Tuning a nanobody against a RimP domain protein

The target is the ribosome maturation factor RimP C-terminal domain-containing protein from Aneurinibacillus migulanus.

Target sequence, possibly a single domain: MGFKKAHMNRMSSVFQSHIGKNVKIKTKDRKIHEGYIEKIDNENVYVAVPRTKKAEKKIKTNGNRFRRRHFTSTVVPLTSIGAFWLD

Starting nanobody, numbered sequentially along the chain: QVQLQESGGGLVQAGGSLRLSCATSTHSSSIKTMAWFRQAPGKEREFVAVLLLNLGYTDYANSVKNRFTISRDNAKNTVYLQMNSLKPEDTAVYYCAALHYYTVYYSRSNFDNWGQGTQVTVSS

Predicted structure:
């Protein structure tokens, strides 16, 4: 239990510093989640995944012009993450 | 495949210090995770230290915490393990390992890219 919390705390700290940045996550069951880190809490990272190719090209949208209708929020449990890429 | 080469092993008295180096081959920019493991005779290869390269995060096995430090050079081709306050229990072959992704799970089964190892012997 405590050892799993340490892993989650490390993951959360890394993702917190990269809110708004691109992320690719491979879960332990080999699912791929690719998009932008929307927010993070103690148990999950929330990834804004583009709905269309057009949304993928609009990465420069400002906060008030951030077109949430072009993205689907996906909840990824931190314990499910095996591998990730940040850039 | 990236190639890894350890160096800096040797014989040292207890209480002494040693610095290991892990040189990476050319085109190592895709490496995200670098780790040190060690294997004593008759034991399983065990985690020692990890560096998430571009994130600057480090972590250590409890048995070496506050004695060992993992770092990298500014040229990014070499990762180091500074080992201070060495004990006979630190005697092992030390291996560096690499991944092309970040992880917080440091079991040996997650690593598929290993160096040949360098012997560290700590005499009492």
């Amino acid at each position: 239990m405590g050892f799993k919390k340490a892993h989650m705390n490390r993951m959360s700290s890394v993702f917190q510093s990269h809110i708004g940045k691109n992320v690719k996550i491979k879960t332990k069951d080999r699912k791929i989640h690719e998009g932008y880190i929307e927010k993070i809490d103690n148990e999950n990272v929330y990834v804004a995944v583009p709905r269309t190719k057009k949304a993928e090209k609009k990465i420069k949208t400002n906060g008030n012009r951030f077109r949430r209708r072009h993205f689907t929020s996906t909840v990824v449990p931190l314990t499910s993450i095996g591998a990730f890429w940040l850039d | 495949q990236v190639q890894l080469q350890e160096s800096g092993g040797g014989l040292v008295q207890a209480g002494g210090s040693l610095r290991l180096s892990c040189a990476t081959s050319t085109h190592s920019s895709s490496i995200k995770t670098m780790a040190w493991f060690r294997q004593a005779p008759g034991k399983e290869r065990e985690f020692v230290a990890v560096l998430l390269l571009n994130l600057g995060y480090t972590d250590y096995a409890n048995s070496v915490k506050n004695r060992f430090t993992i770092s990298r050079d500014n040229a990014k081709n070499t990762v180091y393990l500074q080992m201070n306050s060495l004990k006979p229990e630190d005697t092992a072959v030390y291996y560096c390992a690499a991944l092309h992704y970040y992880t917080v799970y440091y079991s040996r089964s997650n690593f598929d890219n290993w160096g040949q190892g360098t012997q560290v012997t700590v005499s009492s």

All structures and binding changes here come from computational predictions for each variant, and none is measured.

The first step is p.Val104Leu/p.Tyr105Phe, in CDR3. Val104 sits against the target's helical His7, Arg10 and Met11, while Tyr105 touches target His7, Lys28 and Gly82 and hydrogen bonds to the Ile81 backbone. Computed binding goes down, so the starting design remains the incumbent, the best so far. The variant cannot be placed reliably. Leucine may crowd the helix and phenylalanine lacks the bonding hydroxyl, but their effects are not separated.

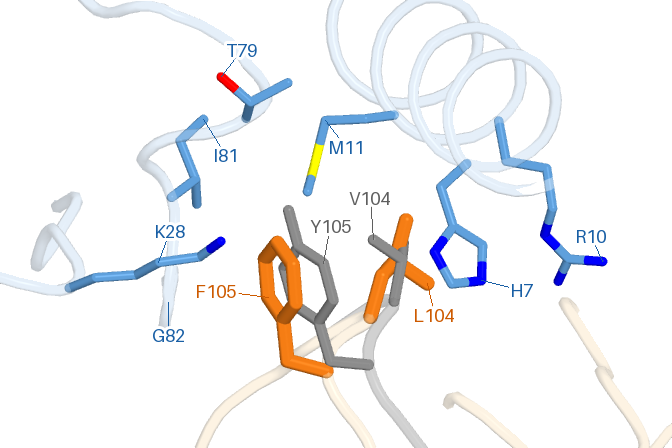
Binder p.Val104Leu/p.Tyr105Phe near target His7, Arg10, Met11 and Ile81, with old side chains gray, new ones orange and target residues blue. Here and below, any dashes link polar atoms that lie close in one sampled model; some don't hold up in repeat predictions, and the text doesn't count them.

Next comes p.Lys32Arg/p.Asp59Asn/p.Tyr101Lys/p.Tyr105Thr. Besides replacing Tyr105, it changes Lys32, which has no steady partner, Asp59, which forms a salt bridge with target Arg10, and Tyr101, which rests on target Ala83 and Trp85. The calculation strongly disfavors it. No dependable pose emerges, and losing both a charge pair and aromatic packing is a plausible cause.

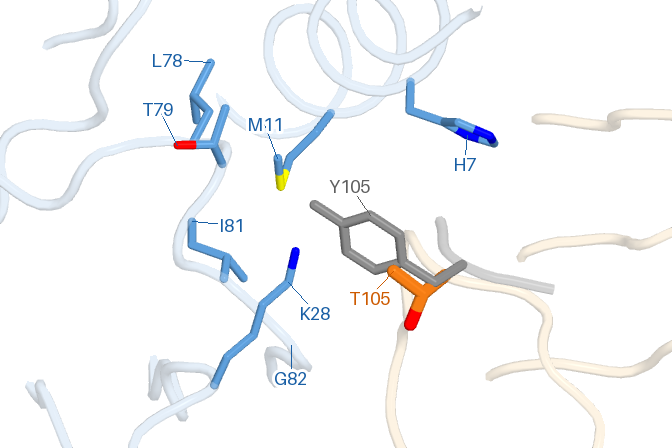
Binder p.Tyr105Thr near target His7, Lys28 and Ile81.

In p.Leu55Tyr/p.His100Phe/p.Tyr102Trp/p.Tyr105His, three other residues change along with Tyr105. Leu55 contacts target Val14 and Leu86, His100 makes a backbone hydrogen bond to target Trp85, and Tyr102 lies against target Phe84, also bonding backbone to backbone. The set is predicted to destabilize the complex greatly. Its binding geometry is uncertain, though three enlarged side chains may simply not fit.

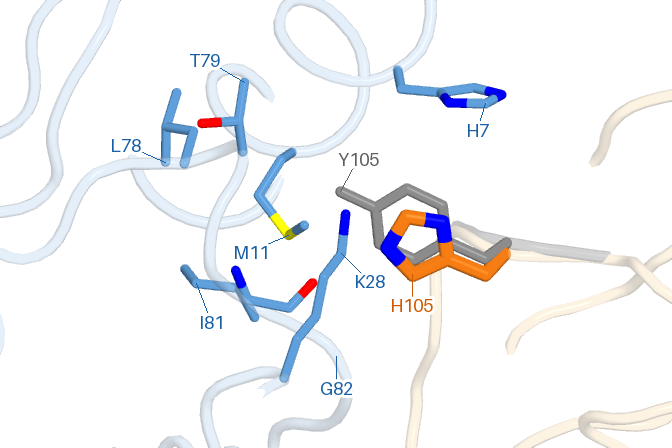
Binder p.Tyr105His, overlaid on the earlier pose, near target His7, Lys28 and Ile81.

The mutation p.Arg108Glu reverses a CDR3 charge that has no lasting target contact. Computed binding is essentially unchanged, and the incumbent stays. The glutamate finds no partner either, which probably explains the indifference.

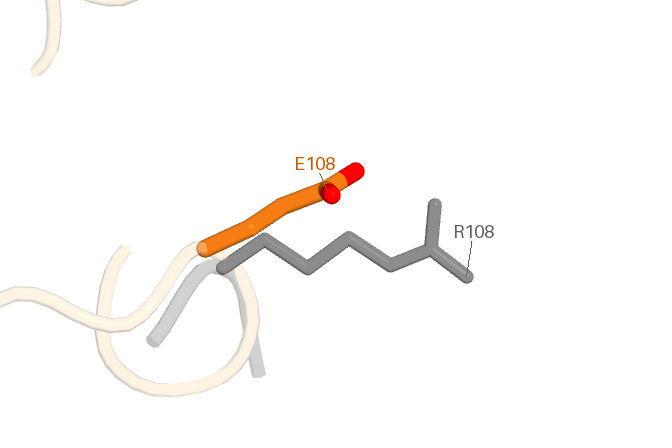
Binder p.Arg108Glu, with no target residue close enough to draw.

The opposite reversal, p.Asp112Lys, also involves a CDR3 residue outside the interface. It performs about like the incumbent in silico and is not kept. Lysine likewise makes no steady contact, so charge here seems to matter little.

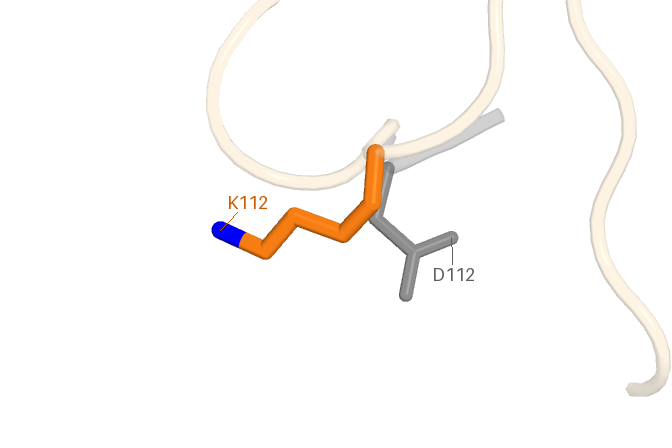
Binder p.Asp112Lys, with no target residue within drawing range.

With p.Tyr57Met/p.Tyr105Arg, the binder exchanges a CDR2 ring lying on target Val14 and the CDR3 ring beside target His7 and Lys28. Computed binding goes down sharply. The new contacts cannot be assigned, but flexible methionine may cover Val14 less well, and arginine could be repelled by Lys28.

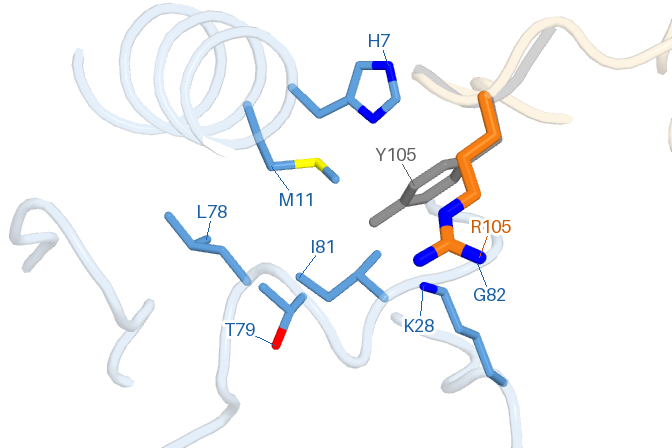
Binder p.Tyr105Arg, overlaid on the earlier pose, beside target His7 and Lys28.

The step p.Lys32Gly/p.Tyr101Asp/p.Tyr102Asp/p.Val104Leu alters the unengaged Lys32, both tyrosines on the target's Ala83 to Trp85 strand, and the valine on its helix. It underperforms badly in silico, with no reliable placement. Small, charged aspartates are probably poor substitutes for rings on this largely nonpolar strand.

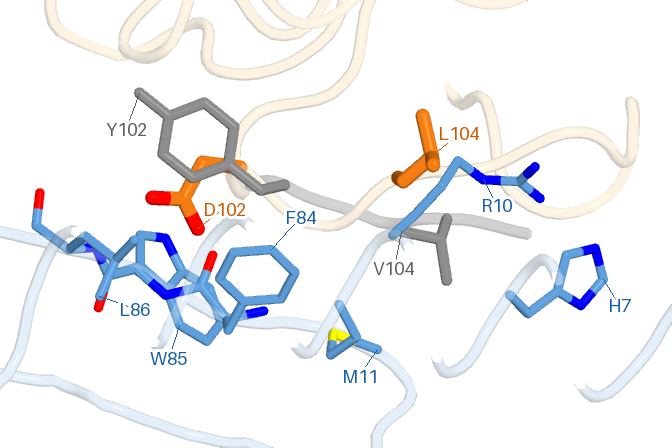
Binder p.Tyr102Asp/p.Val104Leu, overlaid on the earlier pose, with target Arg10, Met11 and Phe84.

In p.Leu55Trp/p.Tyr105Gln, the leucine touching target Val14 and Leu86 changes together with the tyrosine bonded to target Ile81. The pair is predicted to diminish binding severely. Tryptophan may be too bulky for the leucine's space, although there is no trustworthy pose to check.

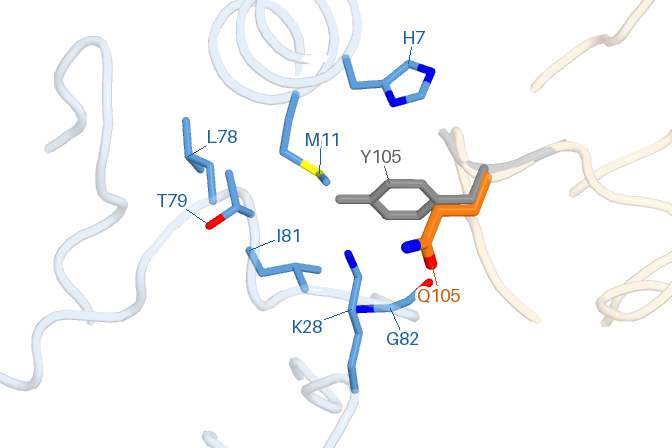
Binder p.Tyr105Gln, overlaid on the earlier pose, near target His7, Ile81 and Gly82.

Next, p.Tyr101Ser/p.Tyr102Ile/p.Thr103Glu/p.Tyr105Ala replaces three tyrosines along target Ile81 to Trp85, plus Thr103, which hydrogen bonds to the target's Gly82 backbone. The calculation heavily disfavors this variant and cannot position it with confidence. Much of the surface that fits the strand is presumably gone.

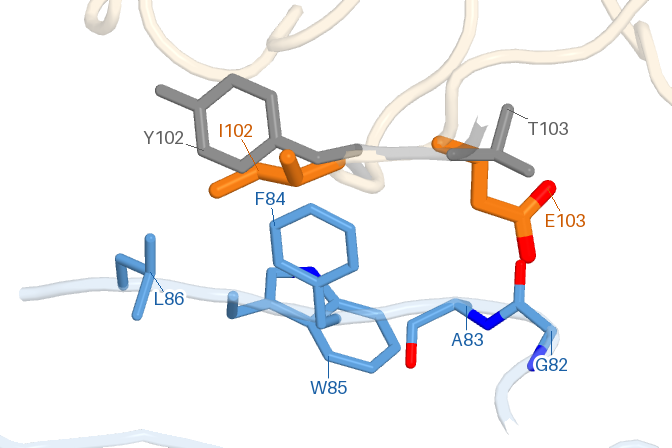
Binder p.Tyr102Ile/p.Thr103Glu, overlaid on the earlier pose, along target Gly82 to Leu86.

On its own, p.Tyr102Ile changes the residue paired with target Phe84. Computed binding goes down steeply, and no convincing pose remains. Isoleucine can still make backbone hydrogen bonds, so the result suggests that the tyrosine side chain helps hold the pairing in place.

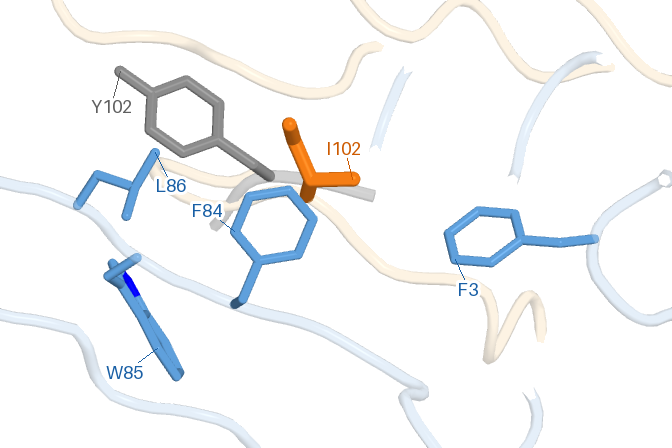
Binder p.Tyr102Ile with target Phe3, Phe84, Trp85 and Leu86.

The combination p.Lys32Arg/p.Asp59Tyr/p.Tyr101Phe/p.Arg108Glu changes two unengaged residues, the aspartate paired with target Arg10 and the ring on target Ala83 and Trp85. It is predicted to stabilize the complex, and all four mutations enter the new incumbent. Arg32 in CDR1 now touches target Asp87 and forms a salt bridge with it. Phe101 keeps the strand contacts, and Tyr59 leans on Arg10 without a charge pair. Binder Asn54 and Tyr102 also gain hydrogen bonds to Asp87, and Tyr105 settles against target Ile81. The network around Asp87 may explain the gain, but no single mutation can be credited.

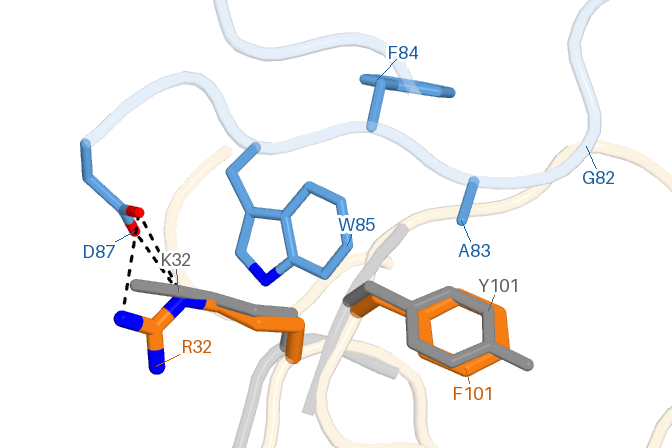
Binder p.Lys32Arg/p.Tyr101Phe with target Ala83, Trp85 and Asp87.

On that background comes p.His100Asp/p.Tyr105Asp. His100 has its backbone bond to target Trp85, and Tyr105 touches target His7, Met11, Lys28, Ile81 and Gly82. The pair outperforms the incumbent in silico and is carried forward. Yet Asp100 only grazes Trp85, Asp105 has no steady partner, and packing is lost between binder Arg32 and target Asp87 and between binder Tyr57 and target Ser13. The contacts do not explain the gain. Tyr105 is evidently replaceable here, a warning against blaming it alone for earlier losses.

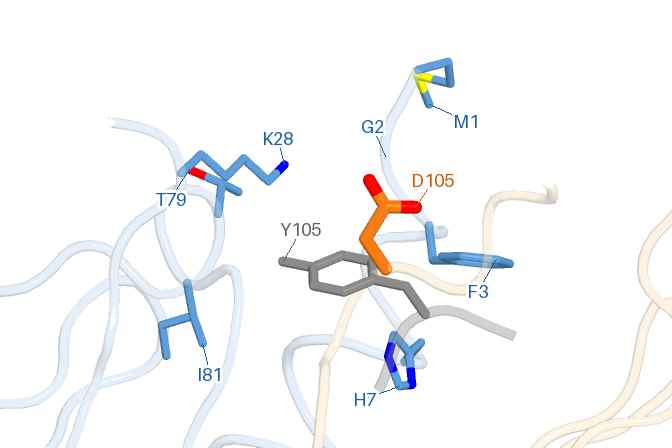
Binder p.Tyr105Asp near target Phe3, His7, Lys28 and Ile81.

The single mutation p.Phe101Thr replaces the ring lying on target Ala83 and Trp85. It is predicted to diminish binding greatly. Threonine still reaches both residues, but such a small polar group probably buries much less of their surface.

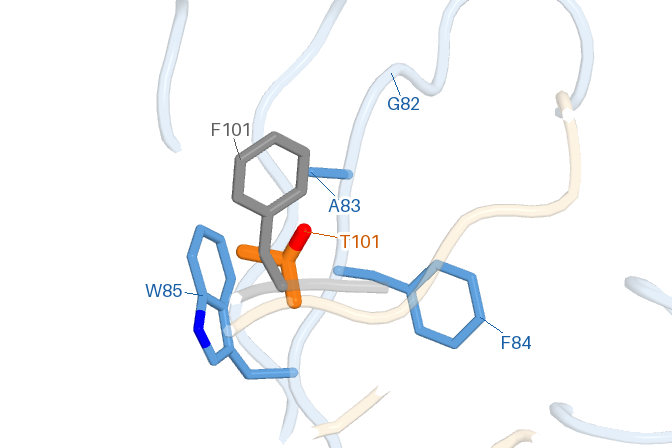
Binder p.Phe101Thr beside target Ala83 and Trp85.

In p.Arg32Gly/p.Tyr57Val/p.Asp100Glu/p.Thr103Met, the old residues respectively form a salt bridge with target Asp87, cover Val14, brush Trp85 and bond to the Gly82 backbone. The variant is strongly disfavored by the calculation. Its pose is unresolved, but losing a charge, a ring and a hydroxyl together could undo several anchors.

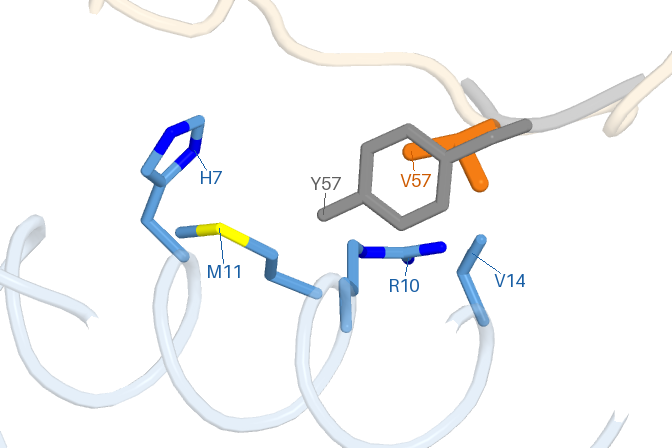
Binder p.Tyr57Val near target Arg10, Met11 and Val14.

The step p.Tyr59Asp restores the starting residue where tyrosine now only skims target Arg10. Computed binding goes up, making this the incumbent. Asp59 recovers the salt bridge, which probably suits arginine better than a loosely placed ring. The earlier tyrosine may have been a passenger in a favorable group.

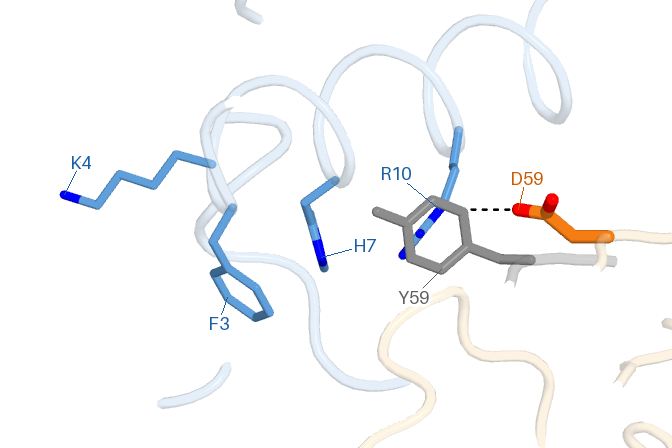
Binder p.Tyr59Asp with target Lys4, His7 and Arg10.

Next is p.Arg32Pro/p.Tyr57Ser. In this incumbent, Arg32 lies against target Trp85 and Tyr57 against target Val14. The pair is predicted to destabilize the complex substantially. Pro32 makes no steady contact, and Ser57 just reaches target Arg10. Binder Leu55 picks up Val14, but Val104 loses a backbone hydrogen bond to Arg10. Reduced coverage of both strand and helix is a likely cause.

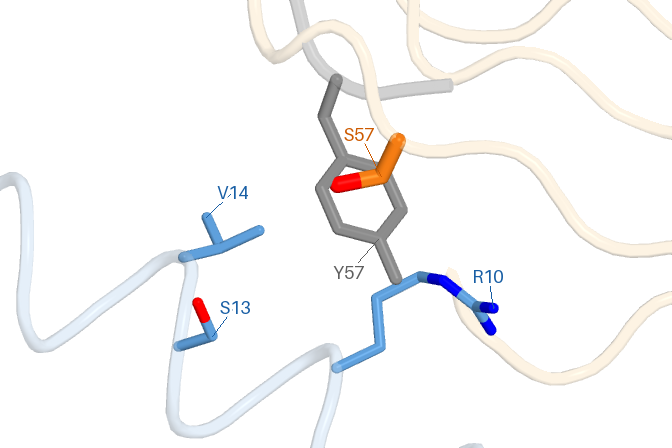
Binder p.Tyr57Ser near target Arg10, Ser13 and Val14.

With p.Tyr57Asp/p.Asp100Ser, the ring on target Val14 changes alongside an aspartate that now has a backbone bond to target Trp85. The variant underperforms by a wide margin in silico. Ser100 keeps that bond, while Asp57 scarcely meets target Arg10 and Val14. Arg10 gains contacts with binder Thr58 and Asp59 but loses its bond to Val104 and its packing with Tyr106. The missing ring is the likelier culprit, though it is not tested alone.

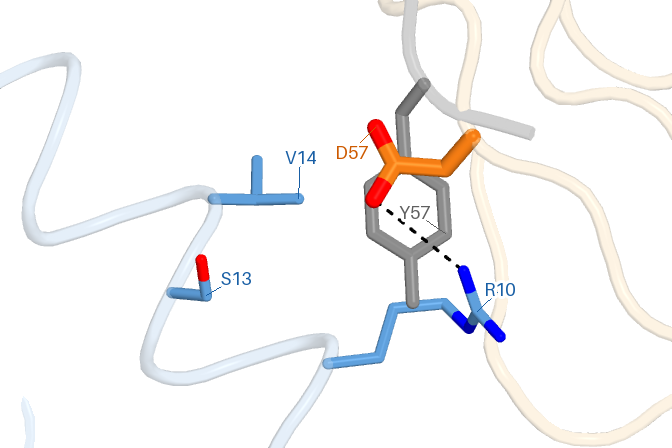
Binder p.Tyr57Asp near target Arg10, Ser13 and Val14.

The pair p.Asn54Thr/p.Tyr102Pro alters an asparagine currently without a steady partner and the tyrosine paired with target Phe84. Computed binding goes far down, leaving no credible pose. Proline lacks both an aromatic ring and a backbone NH, so it plausibly disrupts the strand pairing.

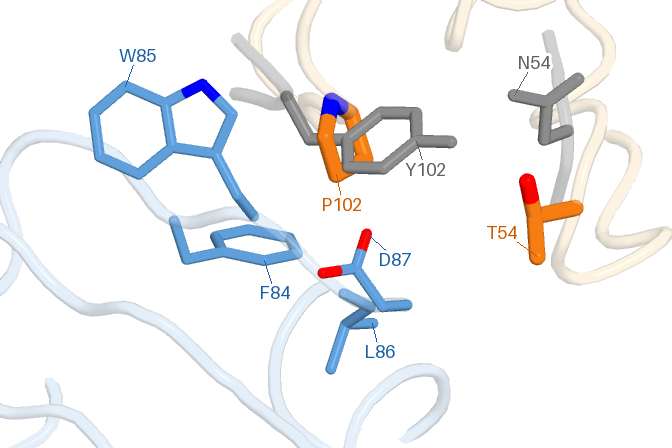
Binder p.Asn54Thr/p.Tyr102Pro along target Phe84 to Asp87.

In p.Asn54Asp/p.Tyr57Ser/p.Tyr102Leu/p.Thr103Trp, the same asparagine changes with the residues contacting target Val14, Phe84 and Gly82. The calculation disfavors this heavily and gives no reliable arrangement. Removing two tyrosines while forcing tryptophan into a threonine's space may be too disruptive.

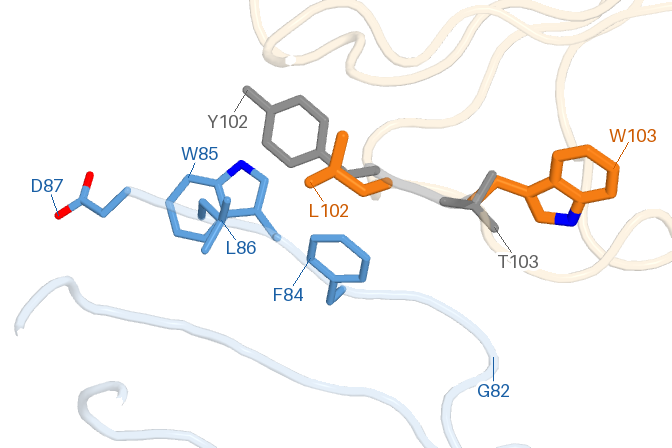
Binder p.Tyr102Leu/p.Thr103Trp with target Gly82, Phe84 and Trp85.

The best design overall carries p.Lys32Arg/p.His100Asp/p.Tyr101Phe/p.Tyr105Asp/p.Arg108Glu. It far outperforms the start in silico, and its interface is predicted with confidence.

Final sequence: QVQLQESGGGLVQAGGSLRLSCATSTHSSSIRTMAWFRQAPGKEREFVAVLLLNLGYTDYANSVKNRFTISRDNAKNTVYLQMNSLKPEDTAVYYCAALDFYTVDYSESNFDNWGQGTQVTVSS

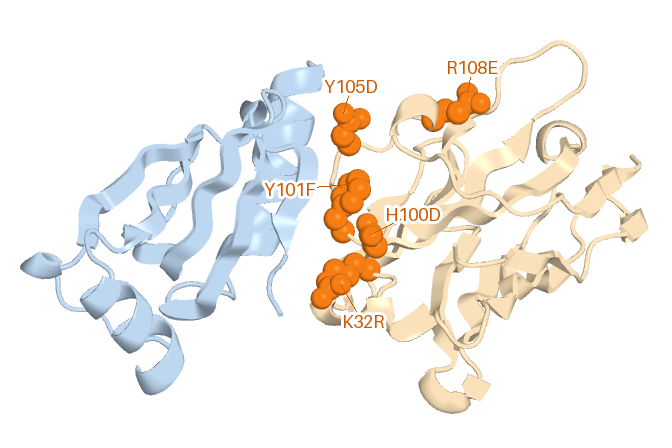
The whole final complex, with the target pale blue, the binder pale orange and side chains that differ from the start as orange spheres.

The predictions favor a binder whose CDR3 runs along the target's Gly82 to Trp85 strand. That means an aromatic ring at binder position 101 over Ala83 and Trp85, Tyr102 paired with Phe84, Thr103 bonded to Gly82, and a backbone bond from position 100 to Trp85, which several side chains allow. On the target helix, they favor binder Asp59 opposite Arg10, compact Val104 against His7, Arg10 and Met11, and Tyr57 over Val14, with Tyr106 also resting on Arg10. Binder Arg32 and Leu55 complete the interface at target Trp85 and Leu86.

Single mutations support the choices at binder positions 59, 101 and 102, while the other interface preferences rest on grouped mutations or modelled contacts. Position 105 need not be aromatic, and charge reversals at 108 and 112 make little computed difference. The predictions argue against removing the rings at 101 or 102 and, less directly, against shrinking Tyr57 or enlarging Leu55, Thr103 or Val104.